Reading a nanobody interface on a single-stranded DNA-binding protein

The surface this binder covers has two characters: a polar, positively charged edge, and beside it a greasy stretch of strands that ends near a tryptophan. It belongs to a single-stranded DNA-binding protein from a Deltaproteobacteria bacterium, one of a family that coats and protects exposed DNA strands. The binder is a nanobody, numbered here sequentially along its chain. Every structure and every change in binding below comes from a computer model judging predicted complexes; nothing has been measured.

Target sequence: MFYFNRIILAGRVLENPEIRYTRKGSVVCLFSLWLKETGMKELEGVKNEFKIPIIAIGSGEDFVKAINKGDNLFVEGSLLKRIWEKEGVLKEEAVVLAKKIITIKGGKNVEPEKSG
Starting nanobody: QVQLQESGGGLVQPGGSLRLSCAASGLDDGIEYMSWYRQAPGKERELVATTDNVFGSTQYADSVKGRFTISRDNAKNTVSLQMNSLKPEDTAVYYCNLNLITAEGASNYWGQGTQVTVSS

A model of the two together, with the target as the first chain:
Amino acid sequence: MFYFNRIILAGRVLENPEIRYTRKGSVVCLFSLWLKETGMKELEGVKNEFKIPIIAIGSGEDFVKAINKGDNLFVEGSLLKRIWEKEGVLKEEAVVLAKKIITIKGGKNVEPEKSG
Amino acid sequence: QVQLQESGGGLVQPGGSLRLSCAASGLDDGIEYMSWYRQAPGKERELVATTDNVFGSTQYADSVKGRFTISRDNAKNTVSLQMNSLKPEDTAVYYCNLNLITAEGASNYWGQGTQVTVSS
């Protein structure tokens, strides 16, 4: 059986990341990325703009400082699903485990770097 | 070689209590969502309670809220389910589940289950 799971997104960080730590001290960075599908009429039951939670796991002080509210990010990762409770109701929500993040700052047009 | 070992199941009268435990071993470092599910004969497996080691969130199914409490001992890598005021409809096989999220990806593991029987 073959499975493949890869997601590529570009969007804006909605809030400063929540920083947490695992048992062995890895940094867990949780934030929301605002996504917009442009050039489409809104379809019934489908939103063209929405947020998605991003989880990034890393180490070191530079990782903690790398992502800020308002940043434009290019994110490559895997799509996961998590379950949580809000006001007594079980929820399922998609989350992206980030494997690669590229920050675009300054509001200038920046060409993506070609990967080797 | 992640292993989950449940214990604490058994036979109890209505109104009684049981405490289930699930010990996890062989874990890589990551975000650990540990949950209890249950499956009664002829029914689908359902989520009962869940917690995690990073965010400290907890969840309960409506049918057990106020009666069951999930707790975690990080030093021992164990999660427990305290079940109070047990009812016949709580009769099921209870399964420990781990969703482990690491920098490398996500993995899912199940225990073998422990029987809880509530009978008058």

On the target, R20, T22, R23 and K24 form the polar edge, V28, L30, I55 and I57 the greasy middle, and L80, I83, W84, E85 and L90 the far side. In the starting model, the binder's D29 hydrogen-bonds to T22, S26 and the backbone of K24, while E32 forms a salt bridge with R23. I31, V54 and F55 cover the middle, Q59 reaches E85, and A103 and A106 touch I57 and L80. Each design below changes the parent, meaning the best design so far. Try to guess each answer before reading it.

The binder's N53, in CDR2, makes only light contact with the target's R23. Is binding lost with N53R?
Prediction: Yes, binding declines, and the parent stays as it was. The model finds no placement of the mutant it can trust, so new contacts can't be read. A likely reason is charge: the mutation sets a second arginine near R23, and the two should repel.

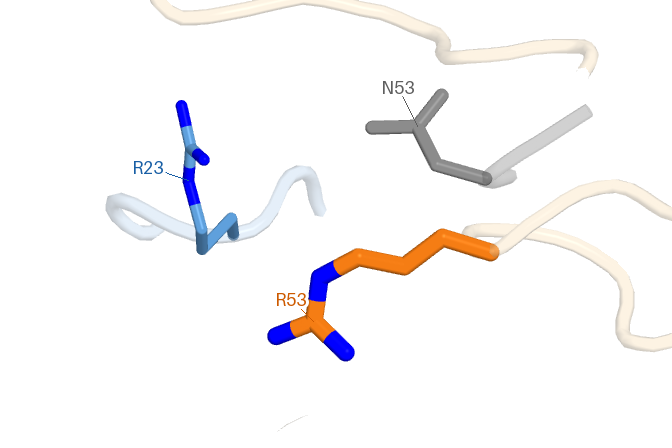
Close-up of N53R, with the old side chain in gray, the new one in orange and the target's R23 in blue. The close-ups each come from a single predicted structure, whose polar contacts are dashed; the description keeps to bonds found in a majority of the models.

Next come three mutations together. I31 (CDR1) lies against V28 and I57, E32 (CDR1) pairs with R23, and V54 (CDR2) rests on R20, T22 and V28. True or false: the I31W+E32Y+V54Q variant binds the target less tightly than the parent does.
Prediction: True, it binds far less tightly, and the parent is kept. Again there is no trustworthy placement to inspect. The design gives up a charge pair and puts a polar side chain at a greasy position, either of which could hurt, but the result can't be divided among the three.

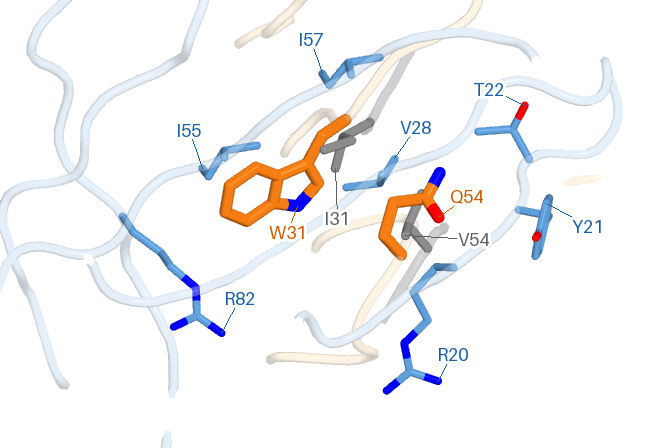
Close-up of V54Q and I31W, with target residues R20, Y21, T22, V28, I55, I57 and R82.

S57, in CDR2, has no lasting contact with the target. Does S57R reduce the binder's affinity for the target?
Prediction: No, affinity seems to increase, and S57R joins the parent. The new arginine forms a salt bridge with the target's E18. Opposite charges meeting where there was no contact before is the probable source of the gain.

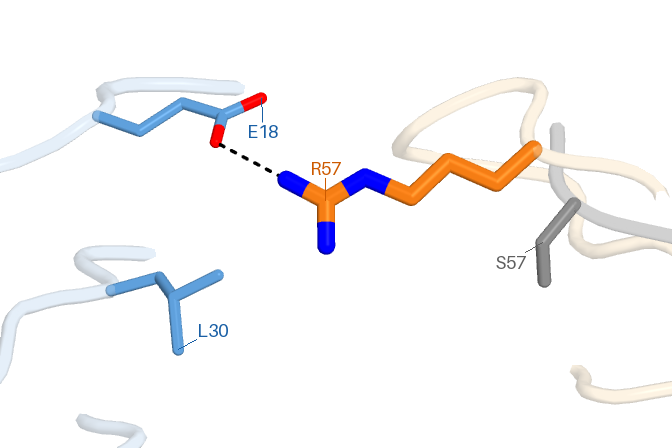
Close-up of S57R, with target residues E18 and L30.

V54 now changes alone; it still sits against R20, T22 and V28. Describe the change in predicted affinity resulting from V54Q.
Prediction: Predicted affinity falls steeply, and the parent is unchanged. The model loses its confident placement, so this single mutation is enough for a large drop. Glutamine is polar, and probably a poor replacement for a greasy side chain beside V28.

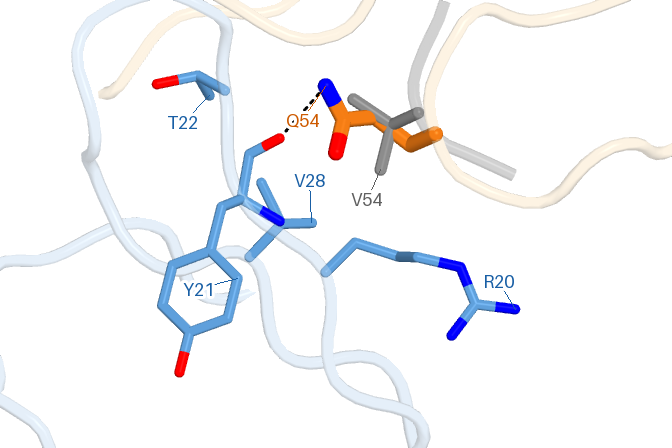
Close-up of V54Q, with target residues R20, Y21, T22 and V28.

I31 in CDR1 touches V28 and I57. Is binding lost with I31F?
Prediction: Yes, binding declines, and the parent stays. F31 keeps V28 but trades I57 for I55. I101 picks up I57 as A103 lets go of it, and D29 loses its hydrogen bond to S26. The larger ring may unsettle its neighbors, though the mixed contacts leave that tentative.

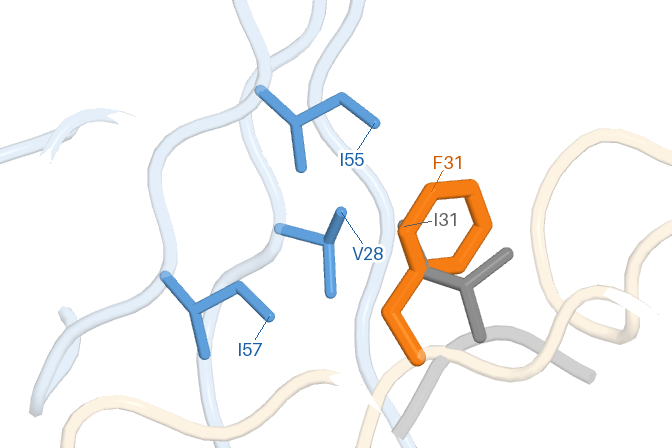
Close-up of I31F, with target residues V28, I55 and I57.

F55, in CDR2, lies across E18, R20, V28 and L30. True or false: the F55W variant binds the target less tightly than the parent does.
Prediction: True, it binds less tightly, so F55 is retained. W55 gains a hydrogen bond to E18 and still covers R20, V28 and L30, while D29 loses its contact with T22. The contacts alone don't settle why; tryptophan's extra bulk may simply fit less well here.

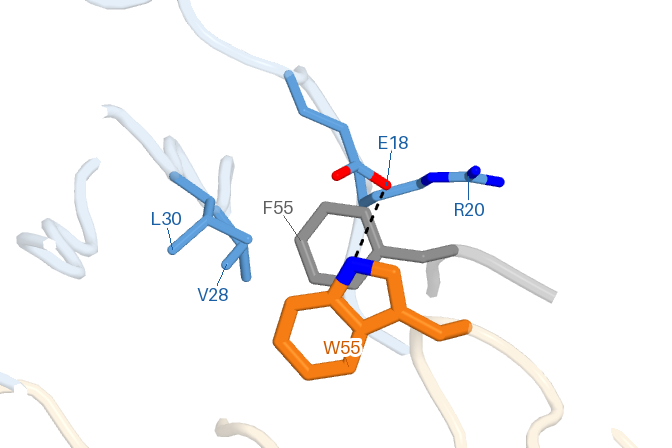
Close-up of F55W, with target residues E18, R20, V28 and L30.

Q59, at the far end of CDR2, rests on W84 in the current parent. Does Q59I reduce the binder's affinity for the target?
Prediction: No, affinity seems to increase, and Q59I is carried forward. I59 keeps W84 and adds I83 and L90. A greasy side chain among greasy neighbors plausibly does better than a polar one.

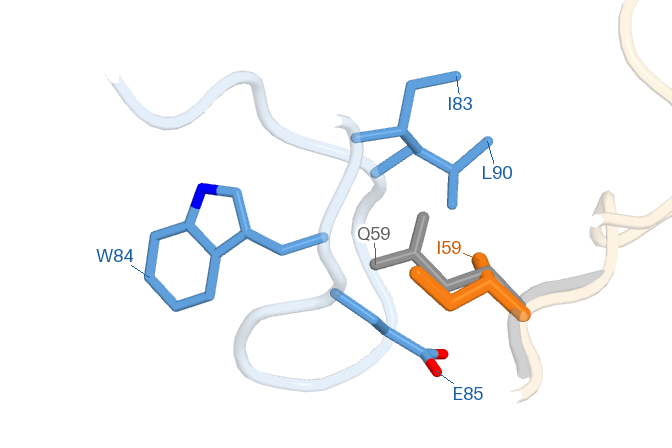
Close-up of Q59I, the old binder laid onto the new pose, with target residues I83, W84, E85 and L90.

D29 (CDR1) hydrogen-bonds to T22, S26 and the backbone of K24, and also lies against K24. Describe the change in predicted affinity resulting from D29T.
Prediction: Predicted affinity falls sharply, and D29 stays in the parent. No confident placement remains. Threonine can still hydrogen-bond but carries no negative charge, which probably matters next to a lysine.

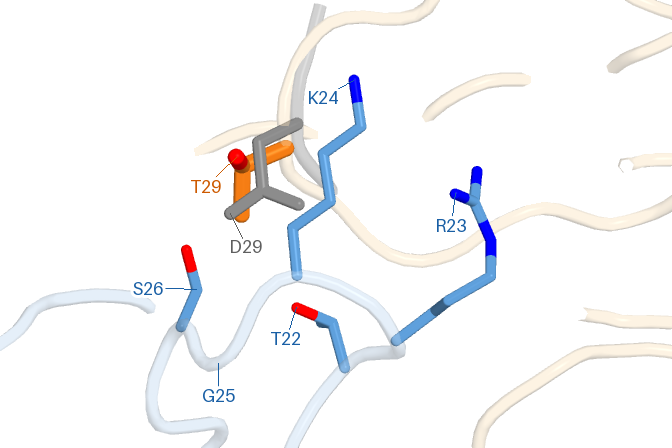
Close-up of D29T, with target residues T22, R23, K24, G25 and S26.

Three mutations follow: D29 has the contacts just described, R57 lies near the like-charged R82, and A103 (CDR3) touches I57. Is binding lost with D29G+R57G+A103T?
Prediction: Yes, binding declines by a large margin, and the parent stands. G29, G57 and T103 make only glancing contacts. E32 reaches R23 and F55 reaches R82, but I31 loses V28, L47 loses I83 and V54 loses T22. Both glycines remove a charged side chain, a likely cost, though no single mutation can be blamed.

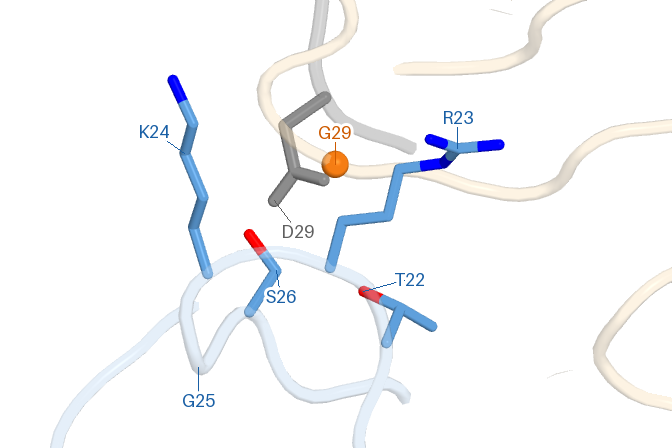
Close-up of D29G, with target residues T22, R23, K24, G25 and S26.

Another trio again includes D29. F55 covers R20, V28 and L30, and I101 (CDR3) sits against L80 and L97. True or false: the D29Y+F55M+I101K variant binds the target less tightly than the parent does.
Prediction: True, it binds far less tightly, and none of the three is kept. There is no reliable placement to read. Losing the aspartate's charge and putting a lysine among leucines are both plausible harms, but they can't be separated here.

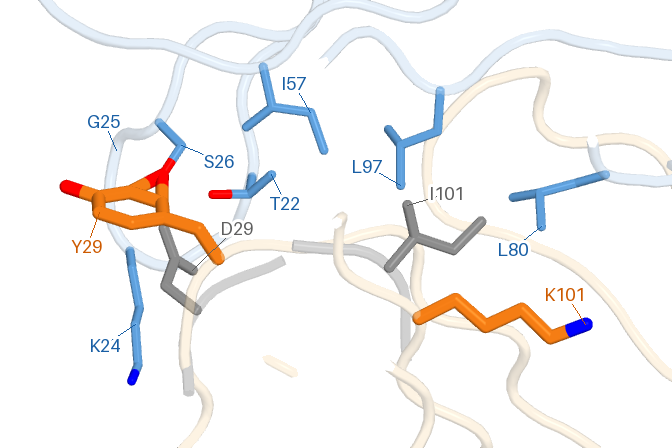
Close-up of D29Y and I101K, with target residues T22, K24, G25, S26, I57, L80 and L97.

L27, at the start of CDR1, only grazes R23. Does L27I reduce the binder's affinity for the target?
Prediction: No, affinity seems steady, and the parent is left alone. I27 loses that slight touch, while I31 gains contact with I55. The two side chains are similarly greasy, and there was little contact to lose.

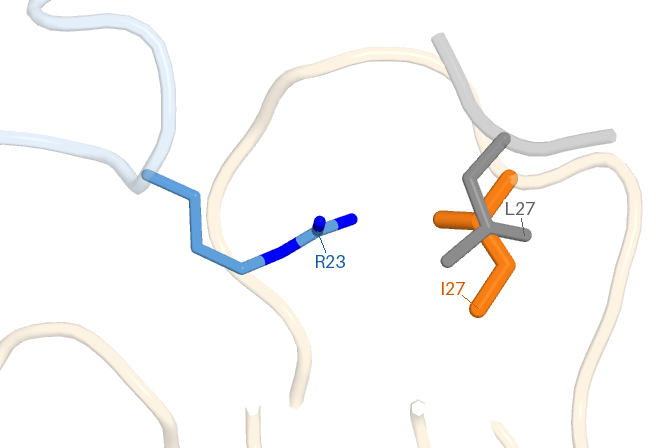
Close-up of L27I, with the target's R23.

E104, in CDR3, lightly meets K99. Describe the change in predicted affinity resulting from E104Y.
Prediction: Predicted affinity holds about steady, and the parent remains. Y104 still meets K99 only lightly and adds an equally faint touch on G116. Contacts this weak probably carry little of the binding either way.

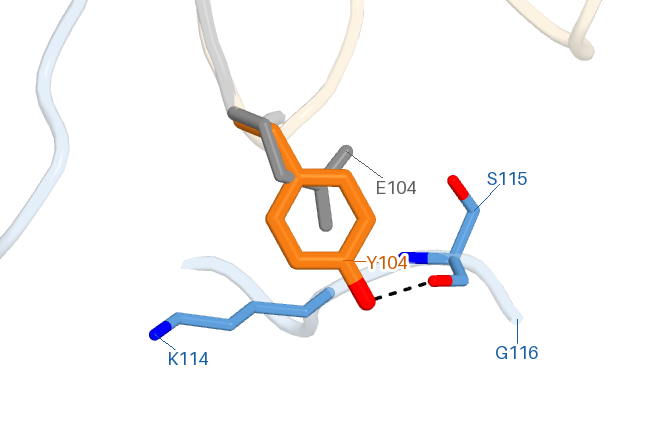
Close-up of E104Y, with target residues K114, S115 and G116.

Now E32, paired with R23, V54, resting on R20, T22 and V28, and I59, set against I83, W84 and L90, all change. Is binding lost with E32W+V54D+I59F?
Prediction: Yes, binding declines severely, and the parent is kept. The model offers no confident placement. A charged aspartate near V28 is a poor match in polarity, and R23 loses its partner, but the design doesn't show which mutation costs most.

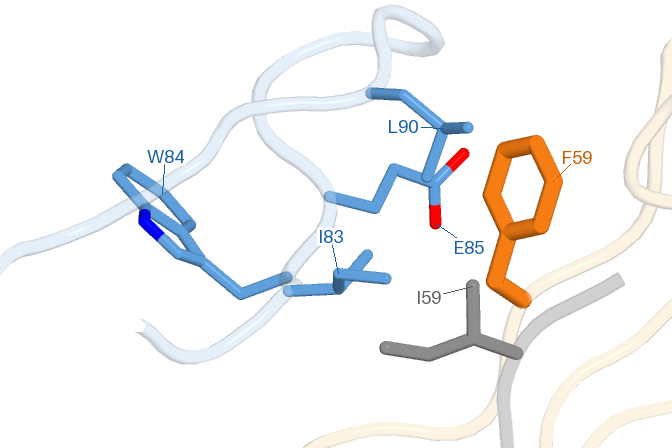
Close-up of I59F, with target residues I83, W84, E85 and L90.

I31 touches V28 and I57, V54 covers R20, T22 and V28, and G56 (CDR2) has no steady contact. True or false: the I31Y+V54L+G56N variant binds the target less tightly than the parent does.
Prediction: False; it binds more tightly, and all three mutations enter the parent. Y31 meets V28 and I55. L54 keeps V54's contacts and adds a hydrogen bond from its own backbone to R20, while N56 still touches nothing. D29 now bonds to the backbone of R23 but not to S26, and I101 reaches I57. E32 loses its salt bridge with R23, and I59 loses I83. Leucine's larger greasy surface may help, but the gain belongs to the trio.

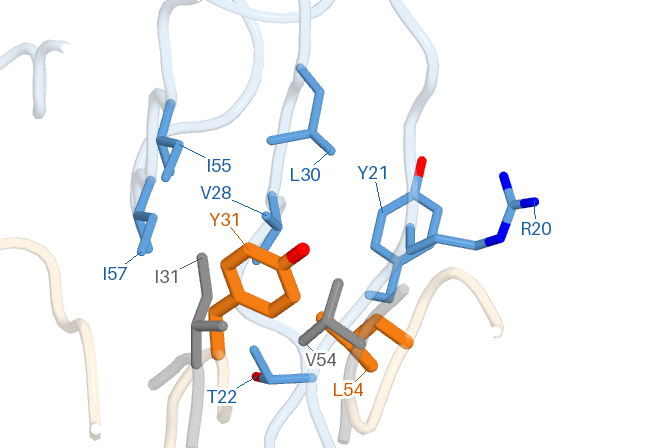
Close-up of V54L and I31Y, with target residues R20, Y21, T22, V28, L30, I55 and I57.

M34, in CDR1, has no steady contact with the target. Does M34T reduce the binder's affinity for the target?
Prediction: No, affinity seems steady, and M34 stays. T34 makes no contact either. D29 gains T22 and Y33 gains a hydrogen bond to R82, yet the prediction hardly moves, and the contacts don't explain why.

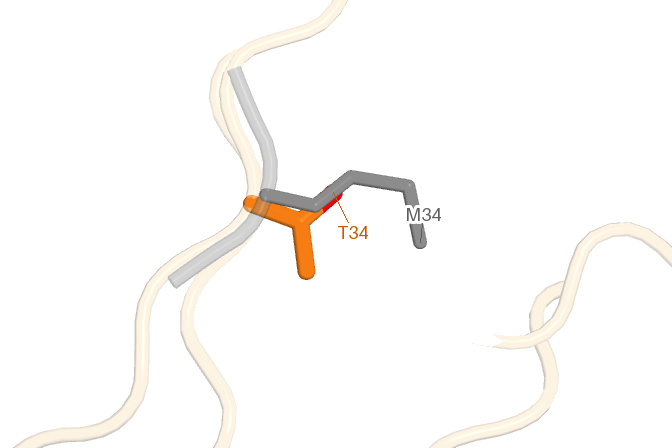
Close-up of M34T, where no target residue is close enough to be drawn.

L54 now covers R20, T22 and V28, with its backbone bonded to R20. Describe the change in predicted affinity resulting from L54F.
Prediction: Predicted affinity falls greatly, and L54 remains. Oddly, F54 keeps every one of those contacts and adds Y21, and D29 gains T22. The contacts don't account for the loss; a bulky ring may be too large for this spot.

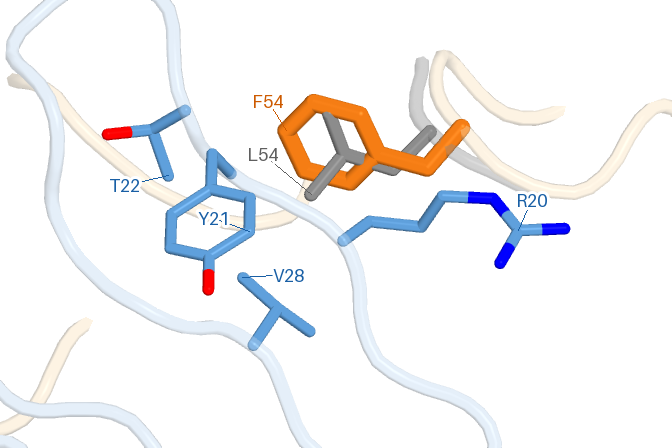
Close-up of L54F, with target residues R20, Y21, T22 and V28.

S107, in CDR3, stands clear of the target. Is binding lost with S107E?
Prediction: No, it's preserved at about the same level, and the parent doesn't change. E107 makes no steady contact either, so the added charge probably has nothing close by to act on.

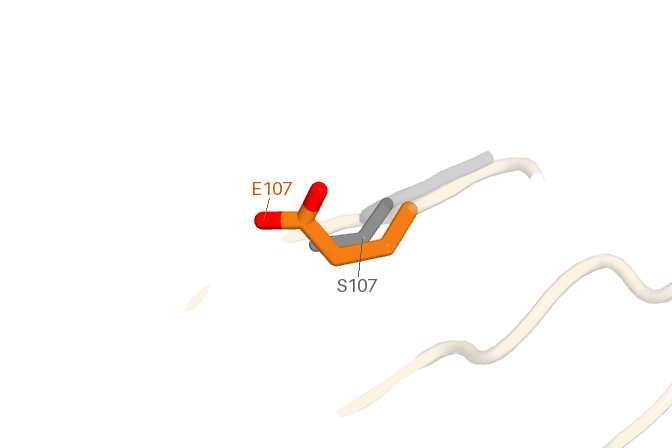
Close-up of S107E, where no target residue is close enough to be drawn.

R57 holds its salt bridge with E18 while lying near the like-charged R82. True or false: the R57S variant binds the target less tightly than the parent does.
Prediction: True, it binds less tightly, and R57 is kept. S57 makes no steady contact. Losing the pairing with E18 probably outweighs any relief from moving a positive charge away from R82.

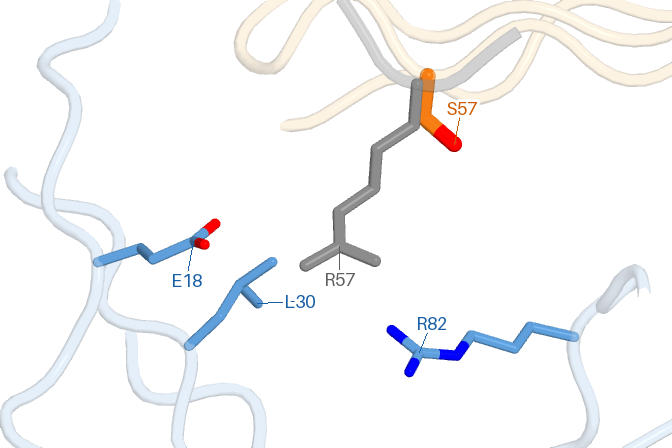
Close-up of R57S, with target residues E18, L30 and R82.

The best design overall therefore carries I31Y, V54L, G56N, S57R and Q59I. It is predicted to bind far better than the starting nanobody, and the model is moderately confident in its interface.

Final nanobody: QVQLQESGGGLVQPGGSLRLSCAASGLDDGYEYMSWYRQAPGKERELVATTDNLFNRTIYADSVKGRFTISRDNAKNTVSLQMNSLKPEDTAVYYCNLNLITAEGASNYWGQGTQVTVSS

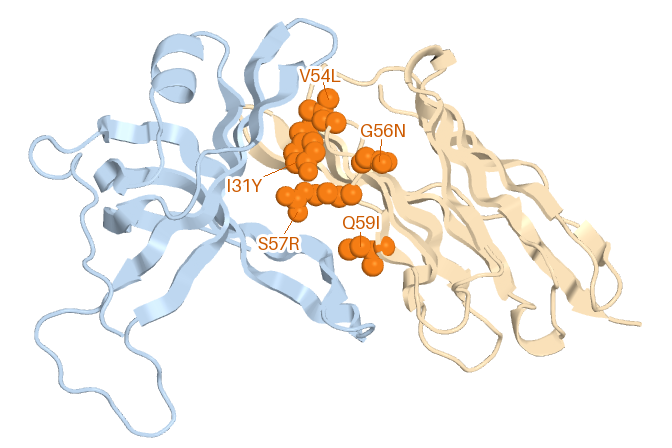
The whole final complex, with the target in pale blue, the binder in pale orange, and the side chains that differ from the start as orange spheres.

What does this target want from a binder? At the polar edge, the predictions favor an aspartate at 29, bonded to T22 and to the backbone of R23 and K24; threonine there costs a great deal, and the designs with glycine or tyrosine, each in a trio, also fail badly. At 57 they favor a positive charge facing E18, supported by both the gain on adding arginine and the loss on removing it. An extra arginine at 53, near R23, is disfavored.

Over the greasy middle, position 54 calls for a mid-sized aliphatic side chain. Glutamine and phenylalanine both cost heavily, and leucine appears in a winning trio, so its own share is unknown. Phenylalanine suits 55 better than tryptophan. At 31, isoleucine beats phenylalanine, while tyrosine is proven only in company. Position 59 favors isoleucine over glutamine, beside W84 and L90. I101 and A106 continue the greasy contact in CDR3, and a lysine at 101 looks risky, though it was tried only in a trio.

The E32 salt bridge with R23 seems dispensable, since the best design lacks it. Positions 27, 34, 104 and 107 seem to matter little for the mutations tried. Above all, the predictions favor matching charge at the edge and greasy shape in the middle, and they warn that more contacts don't always mean tighter predicted binding.